The target was a DUF6673 domain-containing protein from Dorea longicatena, or possibly one domain of it. Its site was a largely helical surface, with hydrophobic side chains bordered by polar and charged ones.

The target sequence was: MKKIAVTILNQKLSADLLNPKVVKKYQTEIDKVTEKANDTEGKTDEEVIVNQCEAVIEMIDNIFGKGSAKKVLGEETDLLTCLQAYFELTTMYKNQVVPYMNKEIAKMKAGEK

The starting binder, a three-helix miniprotein of 64 residues, was: MEKIEVIKFLINNLRSDGFSKEFILKDLKTFLTILKRIKSGDKDLKELEKIIEKVYKEVKKELQ

Structure prediction before any mutation:
Amino acid sequence: MKKIAVTILNQKLSADLLNPKVVKKYQTEIDKVTEKANDTEGKTDEEVIVNQCEAVIEMIDNIFGKGSAKKVLGEETDLLTCLQAYFELTTMYKNQVVPYMNKEIAKMKAGEK
Amino acid sequence: MEKIEVIKFLINNLRSDGFSKEFILKDLKTFLTILKRIKSGDKDLKELEKIIEKVYKEVKKELQ
Repeated sequence: MKKIAVTILNQKLSADLLNPKVVKKYQTEIDKVTEKANDTEGKTDEEVIVNQCEAVIEMIDNIFGKGSAKKVLGEETDLLTCLQAYFELTTMYKNQVVPYMNKEIAKMKAGEK
Repeated sequence: MEKIEVIKFLINNLRSDGFSKEFILKDLKTFLTILKRIKSGDKDLKELEKIIEKVYKEVKKELQ
């Protein structure tokens, strides 16, 4: 219902992050990234890196909408950049969403909207 | 700021930020698997692997 903004790689992204369907999608996307990390047999190092970066790209787009990964990662990316994005994504609820909600609750108690 | 320093900060603060040990192990395992699989000579990726493995092993021991 209401979009909440987070910052990933210094870029603002927003989604309905308290919606249970979005929370479930977020968890599913983490599992997909994990699965891709384990799917490396028979691949070159370059293929492994490309596949892992693509998994992070897909995660961002599926949570925040098409084009979001391009905004965050650019047209080309690398493993180190994708790793930073991944860690920021996996920690974003505790590090960004919860503090935002606590500020909104404090505003309501002070009589502000 | 350098990407490697941001990642080191995030990884090193997972425990103090109140994430569960099970979450930390899952989160770190994902890329530790990739970093161990690739044999690139990239200095930053090798350093990152060492840091992730150190924290992973510490948390795994604490969980037992």

Every structure and every effect on binding came from computer prediction, and none was measured. Each candidate was built on the best design so far, called the reference, and compared with it.

We began with Leu48Glu, in the binder's third helix, where the leucine rested against the target's Leu83. Think of this mutation as a large downgrade to predicted binding. No reliable bound arrangement emerged, probably because a charge is costly in hydrophobic surroundings.

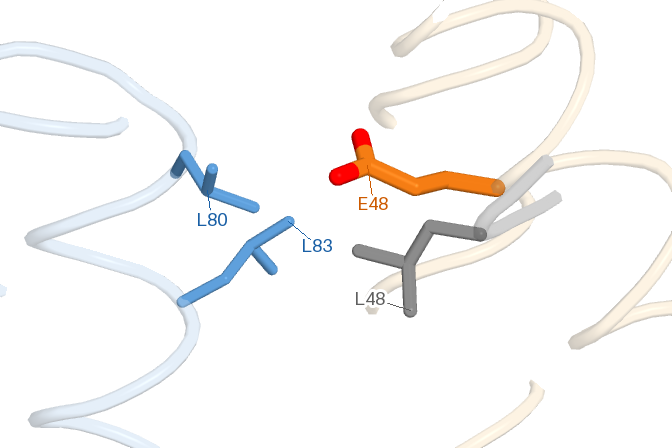
Leu48Glu, laid onto the earlier design's pose, near target Leu80 and Leu83, with the old side chain gray, the new one orange and target residues blue. In every panel, a dashed line is a polar contact in that particular model; some don't hold up in repeat predictions, and the text doesn't count them.

Leu48Asn replaced the same leucine, and its contact with target Leu83, with a neutral amide. In terms of predicted binding, this was a long step backward from the reference. Again the binder could not be placed with confidence, suggesting that polarity was unwelcome here even without a charge.

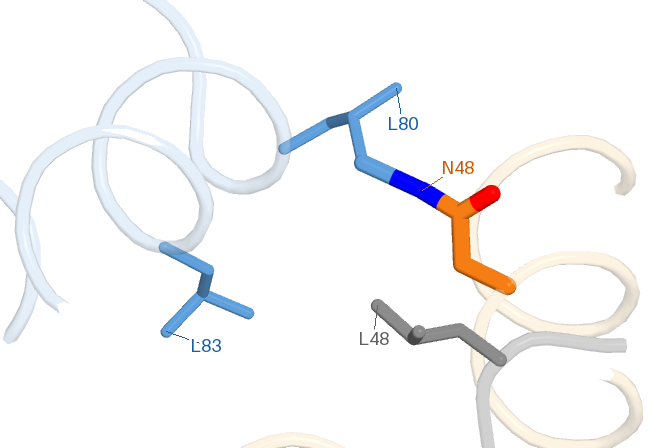
Leu48Asn near target Leu80 and Leu83.

Next came Ile11Val/Phe19Tyr/Arg37Lys. The binder's Ile11 touched target Phe87, and its loop residue Phe19 lay on Thr91 and Lys94. Its Arg37 formed a salt bridge with target Asp45, hydrogen-bonded to the backbone of Thr40 and Lys43, and leaned on Thr40 and Val48. Predicted affinity was compromised. Val11 kept its contact and Tyr19 added hydrogen bonds to Asn95 and the Thr91 backbone, but Lys37 merely touched Thr40. Losing arginine's branched network of bonds was a plausible cause, though no mutation was tested alone.

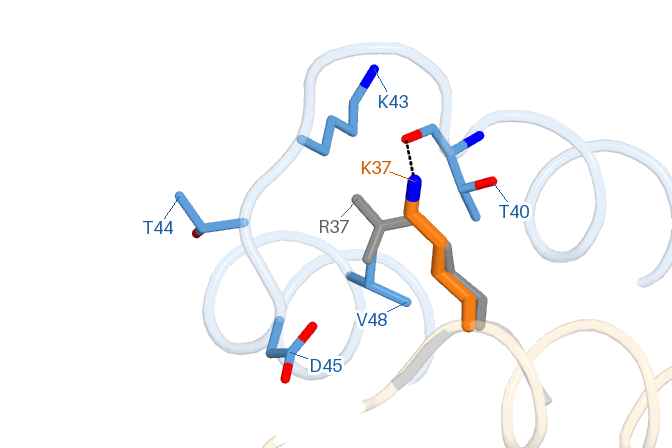
Arg37Lys near target Thr40, Lys43, Asp45 and Val48.

Asp27Ser/Leu28Phe/Arg37Lys changed the binder's second helix. Asp27 lay against target Phe87 and hydrogen-bonded to Thr90, Leu28 also touched Phe87, and Arg37 held its network around Asp45. The computed change in binding was a large decrease. With no dependable model of the complex, the loss could not be assigned to any one mutation.

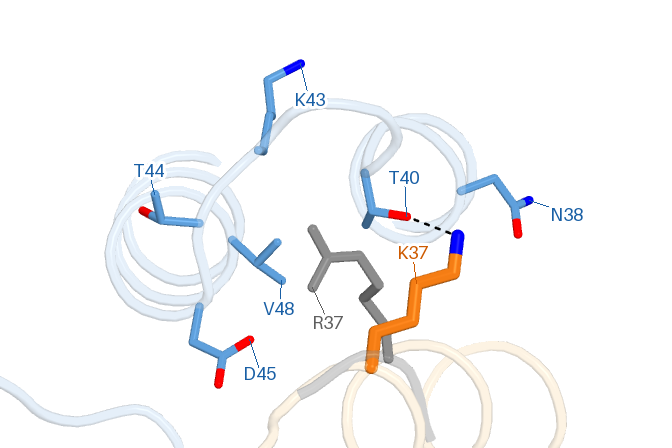
Arg37Lys near target Asn38, Thr40, Lys43 and Asp45.

Ile38Leu altered a binder loop residue that sat against target Asp45, Val48 and Ile49. Think of it as neutral for predicted binding. Leucine reached the same partners, so this patch apparently accepted either shape. The starting design remained the reference.

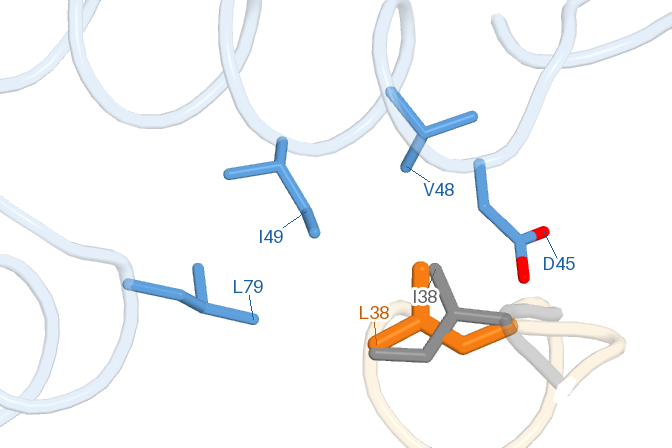
Ile38Leu near target Asp45, Val48 and Ile49.

Asp27Leu removed the binder carboxylate that lay beside target Phe87 and hydrogen-bonded to Thr90. In terms of modelled binding, it was an improvement, and it became the reference. Leu27 nestled against Tyr86, Phe87 and Thr90. Nearby contacts shifted too, with the binder's Leu14 reaching Phe87 as Ile7 and Leu28 left it. Covering aromatic rings with a hydrophobic side chain was probably worth more than the lost hydrogen bond.

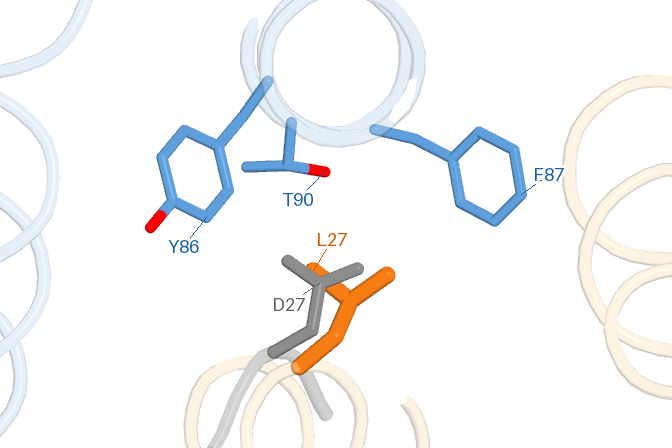
Asp27Leu near target Tyr86, Phe87 and Thr90.

Leu48Ile returned to the binder's third helix, where the leucine now only grazed target Leu80. Expected affinity was weakened. Ile48 brushed Leu80 and Leu83, while the binder's Phe19 lost target Asn95 and its Thr33 lost Ala37. Such faint direct contact explained little, and the leucine may have mattered more for holding the binder's own helices together.

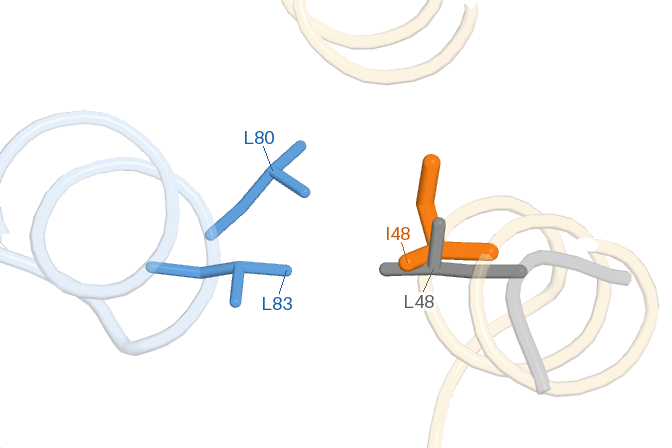
Leu48Ile near target Leu80 and Leu83.

Thr33Asn changed a second-helix residue that touched the target's Ala37 and Asn38. Predicted binding decreased. Asn33 stayed on Ala37 and formed a hydrogen bond to Asn38. A bond at an exposed edge competes with water, so it may have repaid less than threonine's packing did.

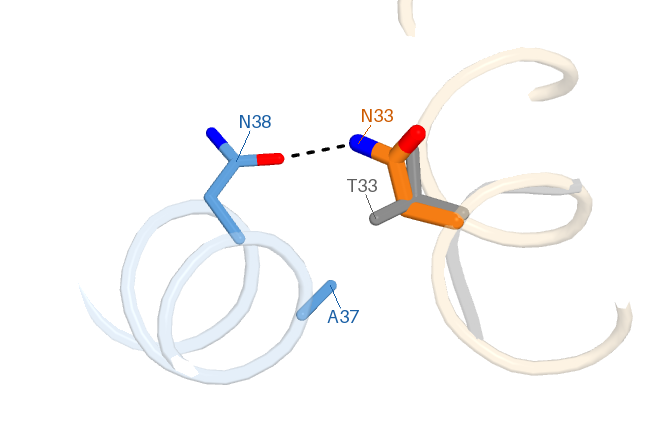
Thr33Asn near target Ala37 and Asn38.

Thr30Val swapped a hydroxyl for a methyl group, at a binder position in light contact with target Thr34, Ala37 and Tyr86. Think of this as a major downgrade to computed binding. Val30 settled against Thr34 and Tyr86, but the binder's Leu27 lost Thr90, Phe31 lost Tyr86, and Thr33 lost Asn38. The local gain seemed to unseat its neighbours along the helix.

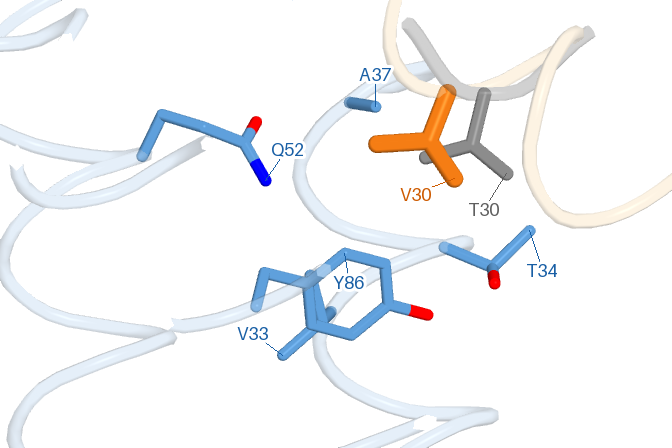
Thr30Val near target Thr34, Ala37, Gln52 and Tyr86.

Leu48Val shortened the binder leucine that skimmed target Leu80. For predicted binding, this was a step backward. Val48 did pack against Leu80, but the binder's Ile7 lost target Gln84, and Thr33 lost Ala37 and Asn38. Across the substitutions here, hydrophobic character appeared to limit the damage, while leucine's particular shape fitted best.

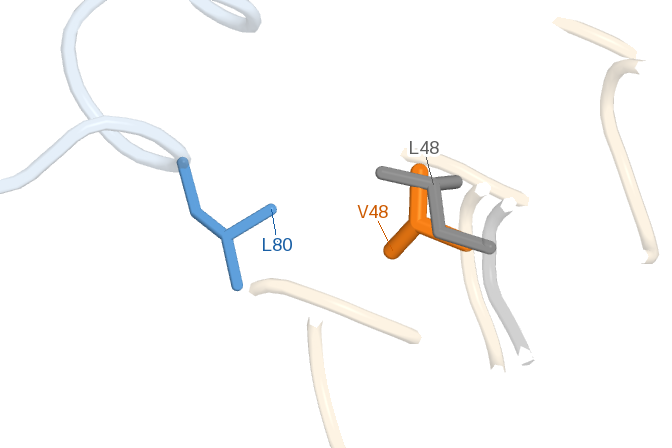
Leu48Val near target Leu80.

Phe19Ser removed the binder ring spanning target Thr91, Lys94 and Asn95. Modelled affinity was severely compromised. Ser19 hydrogen-bonded to Lys94 but reached neither of the others, and the binder's Phe23 also lost Thr91. A small polar group evidently could not replace the ring's broad surface.

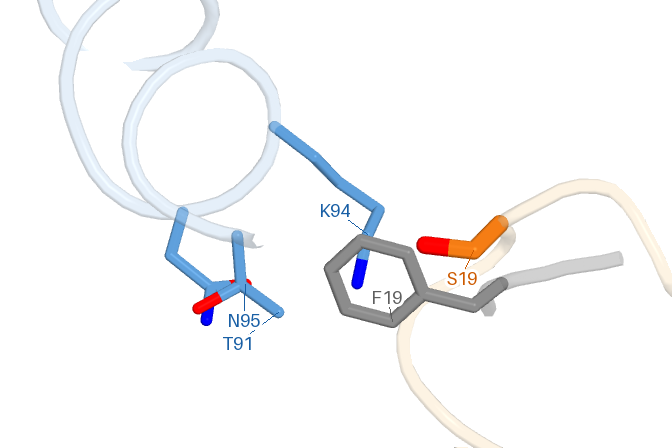
Phe19Ser near target Thr91, Lys94 and Asn95.

Phe19Thr put a branched alcohol in place of that ring on target Thr91, Lys94 and Asn95. Computed binding fell sharply. Thr19 touched only Lys94, and the binder's Phe23 again came away from Thr91. An extra methyl group was apparently far too little to cover the patch.

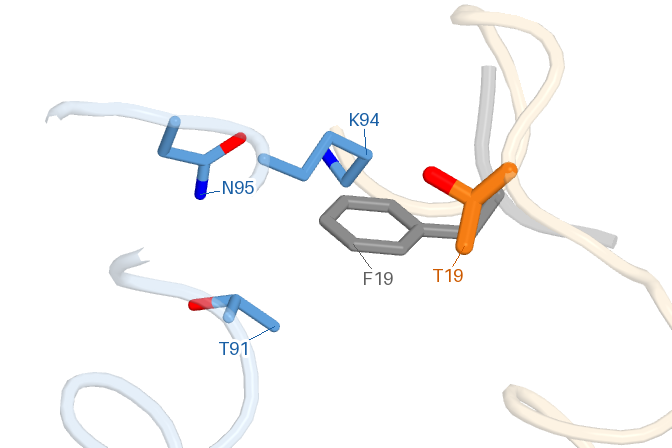
Phe19Thr near target Thr91, Lys94 and Asn95.

Lys3Met changed the start of the binder's first helix, where the lysine lay along target Leu80 and Thr81. Think of it as a steep downgrade to expected binding. No trustworthy pose was found. Methionine has similar length but no charge, so the charged tip may have mattered, although the lysine's contacts did not show why.

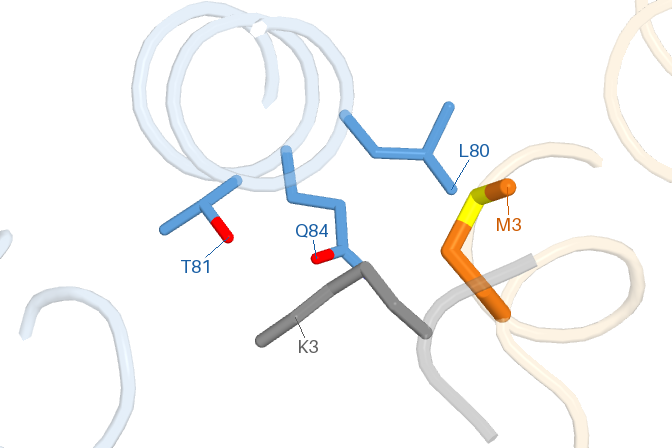
Lys3Met near target Leu80, Thr81 and Gln84.

Lys3Arg gave a different basic side chain to the same binder position beside target Leu80 and Thr81. In terms of predicted binding, it improved on the reference and took its place. Arg3 kept those contacts and also hydrogen-bonded to Gln84. It probably benefited from packing like lysine while extending a broader polar head.

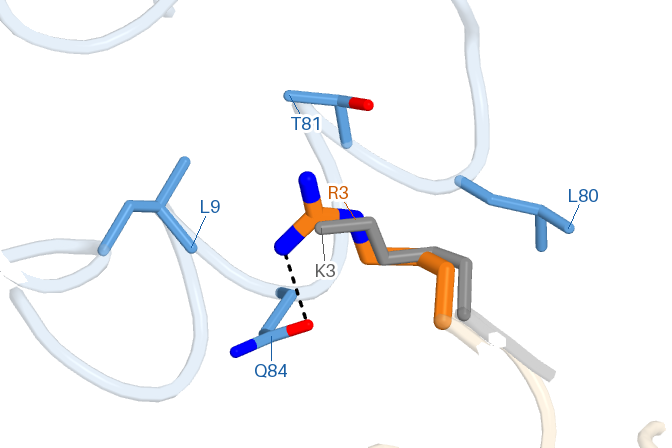
Lys3Arg near target Leu80, Thr81 and Gln84.

Ile7Phe enlarged a first-helix residue that touched target Leu80 and Gln84. Predicted affinity was reduced. Phe7 additionally reached Leu83 and Phe87, while the binder's Val6 lost Gln84. The contacts did not clearly explain the decline, but wider coverage alone had not helped.

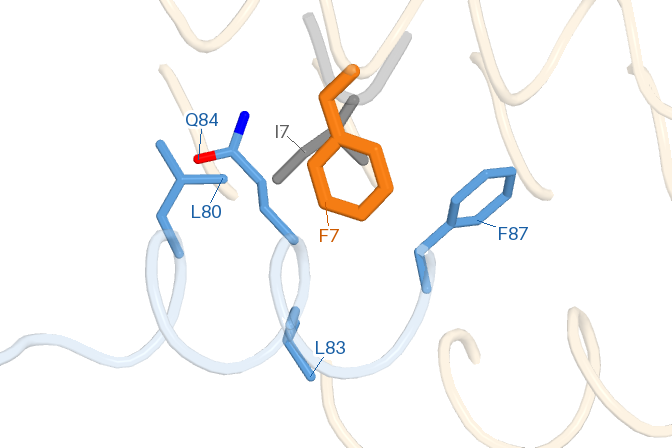
Ile7Phe near target Leu80, Leu83, Gln84 and Phe87.

Ile7Phe/Leu10Gln/Ile51Val followed. The binder's Ile7 touched target Leu80 and Gln84, Leu10 rested on Phe87, and Ile51 had no lasting contact with the target. Computed binding increased, and this candidate became the reference. Phe7 again spread over Leu80, Leu83, Gln84 and Phe87. Gln10 stayed on Phe87 while hydrogen-bonding to Gln84 and Glu88, and Val51 remained away from the target. Since Ile7Phe alone had fared worse, the gain required at least one of its companions. Glutamine's fit to the polar rim was an attractive explanation, but an internal effect of Val51 could not be excluded.

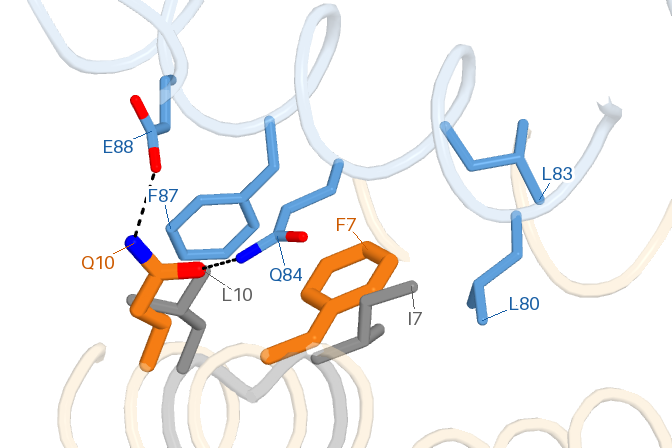
Ile7Phe/Leu10Gln near target Leu80, Leu83, Gln84, Phe87 and Glu88.

Phe23Asn replaced a second-helix ring that covered target Thr90 and Thr91. Think of it as a downgrade to modelled binding. Asn23 made no persistent contact, presumably because it was too short and polar to lie across the threonines' methyl groups.

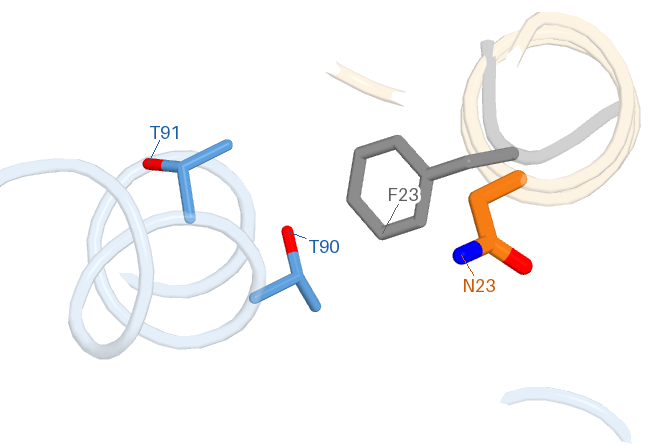
Phe23Asn near target Thr90 and Thr91.

Phe7Trp/Gln10Asn/Phe31Leu altered the centre of the interface. The binder's Phe7 covered target Leu80, Leu83, Gln84 and Phe87, Gln10 touched Phe87 and bonded to Gln84 and Glu88, and Phe31 met Leu83, Tyr86 and Phe87. For predicted binding, this was a long step back. Trp7 kept the same partners, but Asn10 lost its hydrogen bonds and Leu31 retained only Leu83. Either shortened side chain, or tryptophan's bulk, could have been responsible. A new salt bridge from the binder's Arg3 to target Asp78 did not compensate.

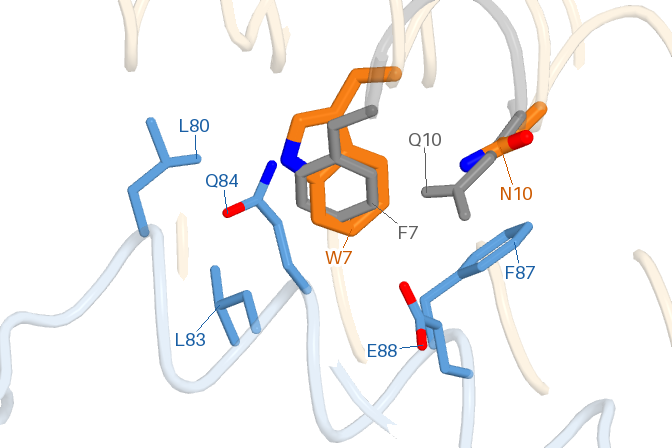
Phe7Trp/Gln10Asn near target Leu80, Leu83, Gln84, Phe87 and Glu88.

Phe7His/Gln10His/Lys39Glu revisited the binder's ring over target Leu80, Leu83, Gln84 and Phe87, and its amide bonded to Gln84 and Glu88. It also changed Lys39, whose backbone hydrogen-bonded to target Asp45. Expected affinity was compromised. His7 bonded to the backbone of Leu80 and Gln84 but left Phe87, and His10 touched Phe87 without glutamine's hydrogen bonds. Glu39 kept the backbone bond but brought a negative charge close to Asp45. Any of these might have contributed.

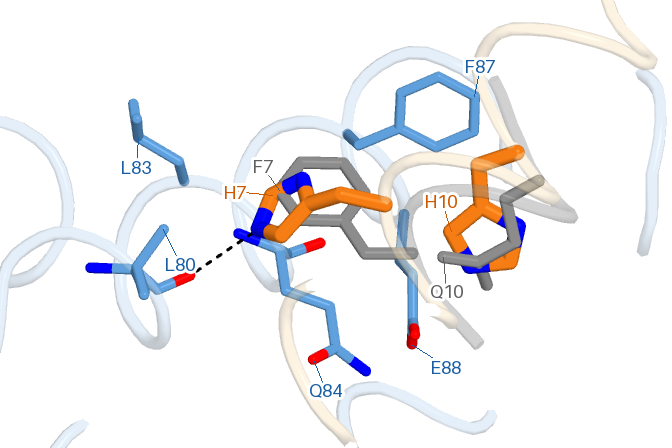
Phe7His/Gln10His near target Leu80, Leu83, Gln84, Phe87 and Glu88.

The best design overall carried Lys3Arg/Ile7Phe/Leu10Gln/Asp27Leu/Ile51Val. Its interface was modelled with confidence, and its predicted binding was far better than that of the starting design.

Its sequence was: MERIEVFKFQINNLRSDGFSKEFILKLLKTFLTILKRIKSGDKDLKELEKVIEKVYKEVKKELQ

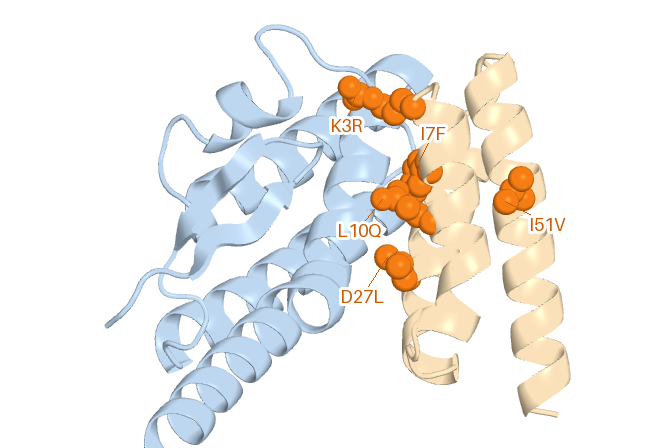
The whole final complex, with the target pale blue, the binder pale orange and side chains that differ from the start shown as orange spheres.

So what did this target want? The predictions favored hydrophobic cover over its Leu80, Leu83, Tyr86 and Phe87, supplied chiefly by the binder's Phe7, Leu27 and Phe31, although Phe7 succeeded only alongside Gln10 and Val51. They favored large rings at binder positions 19 and 23, over the target's stretch from Thr90 to Asn95. At the rim, the preferred design used long polar side chains: Arg3 against target Gln84, Gln10 bridging Gln84 and Glu88, and Arg37 gripping Asp45 and the neighbouring loop backbone. Binder positions 30 and 33 did best as threonine and position 48 as leucine, while position 38 accepted isoleucine or leucine.

The predictions argued against polar or beta-branched residues at binder position 48, small polar replacements for the rings at 19 and 23, and methionine at 3. On evidence from combined mutations only, they also discouraged lysine at 37, a shorter side chain at 10 or 31, and an acid near target Asp45. Above all, they cautioned against valuing a new hydrogen bond or contact without checking what packing was given up for it.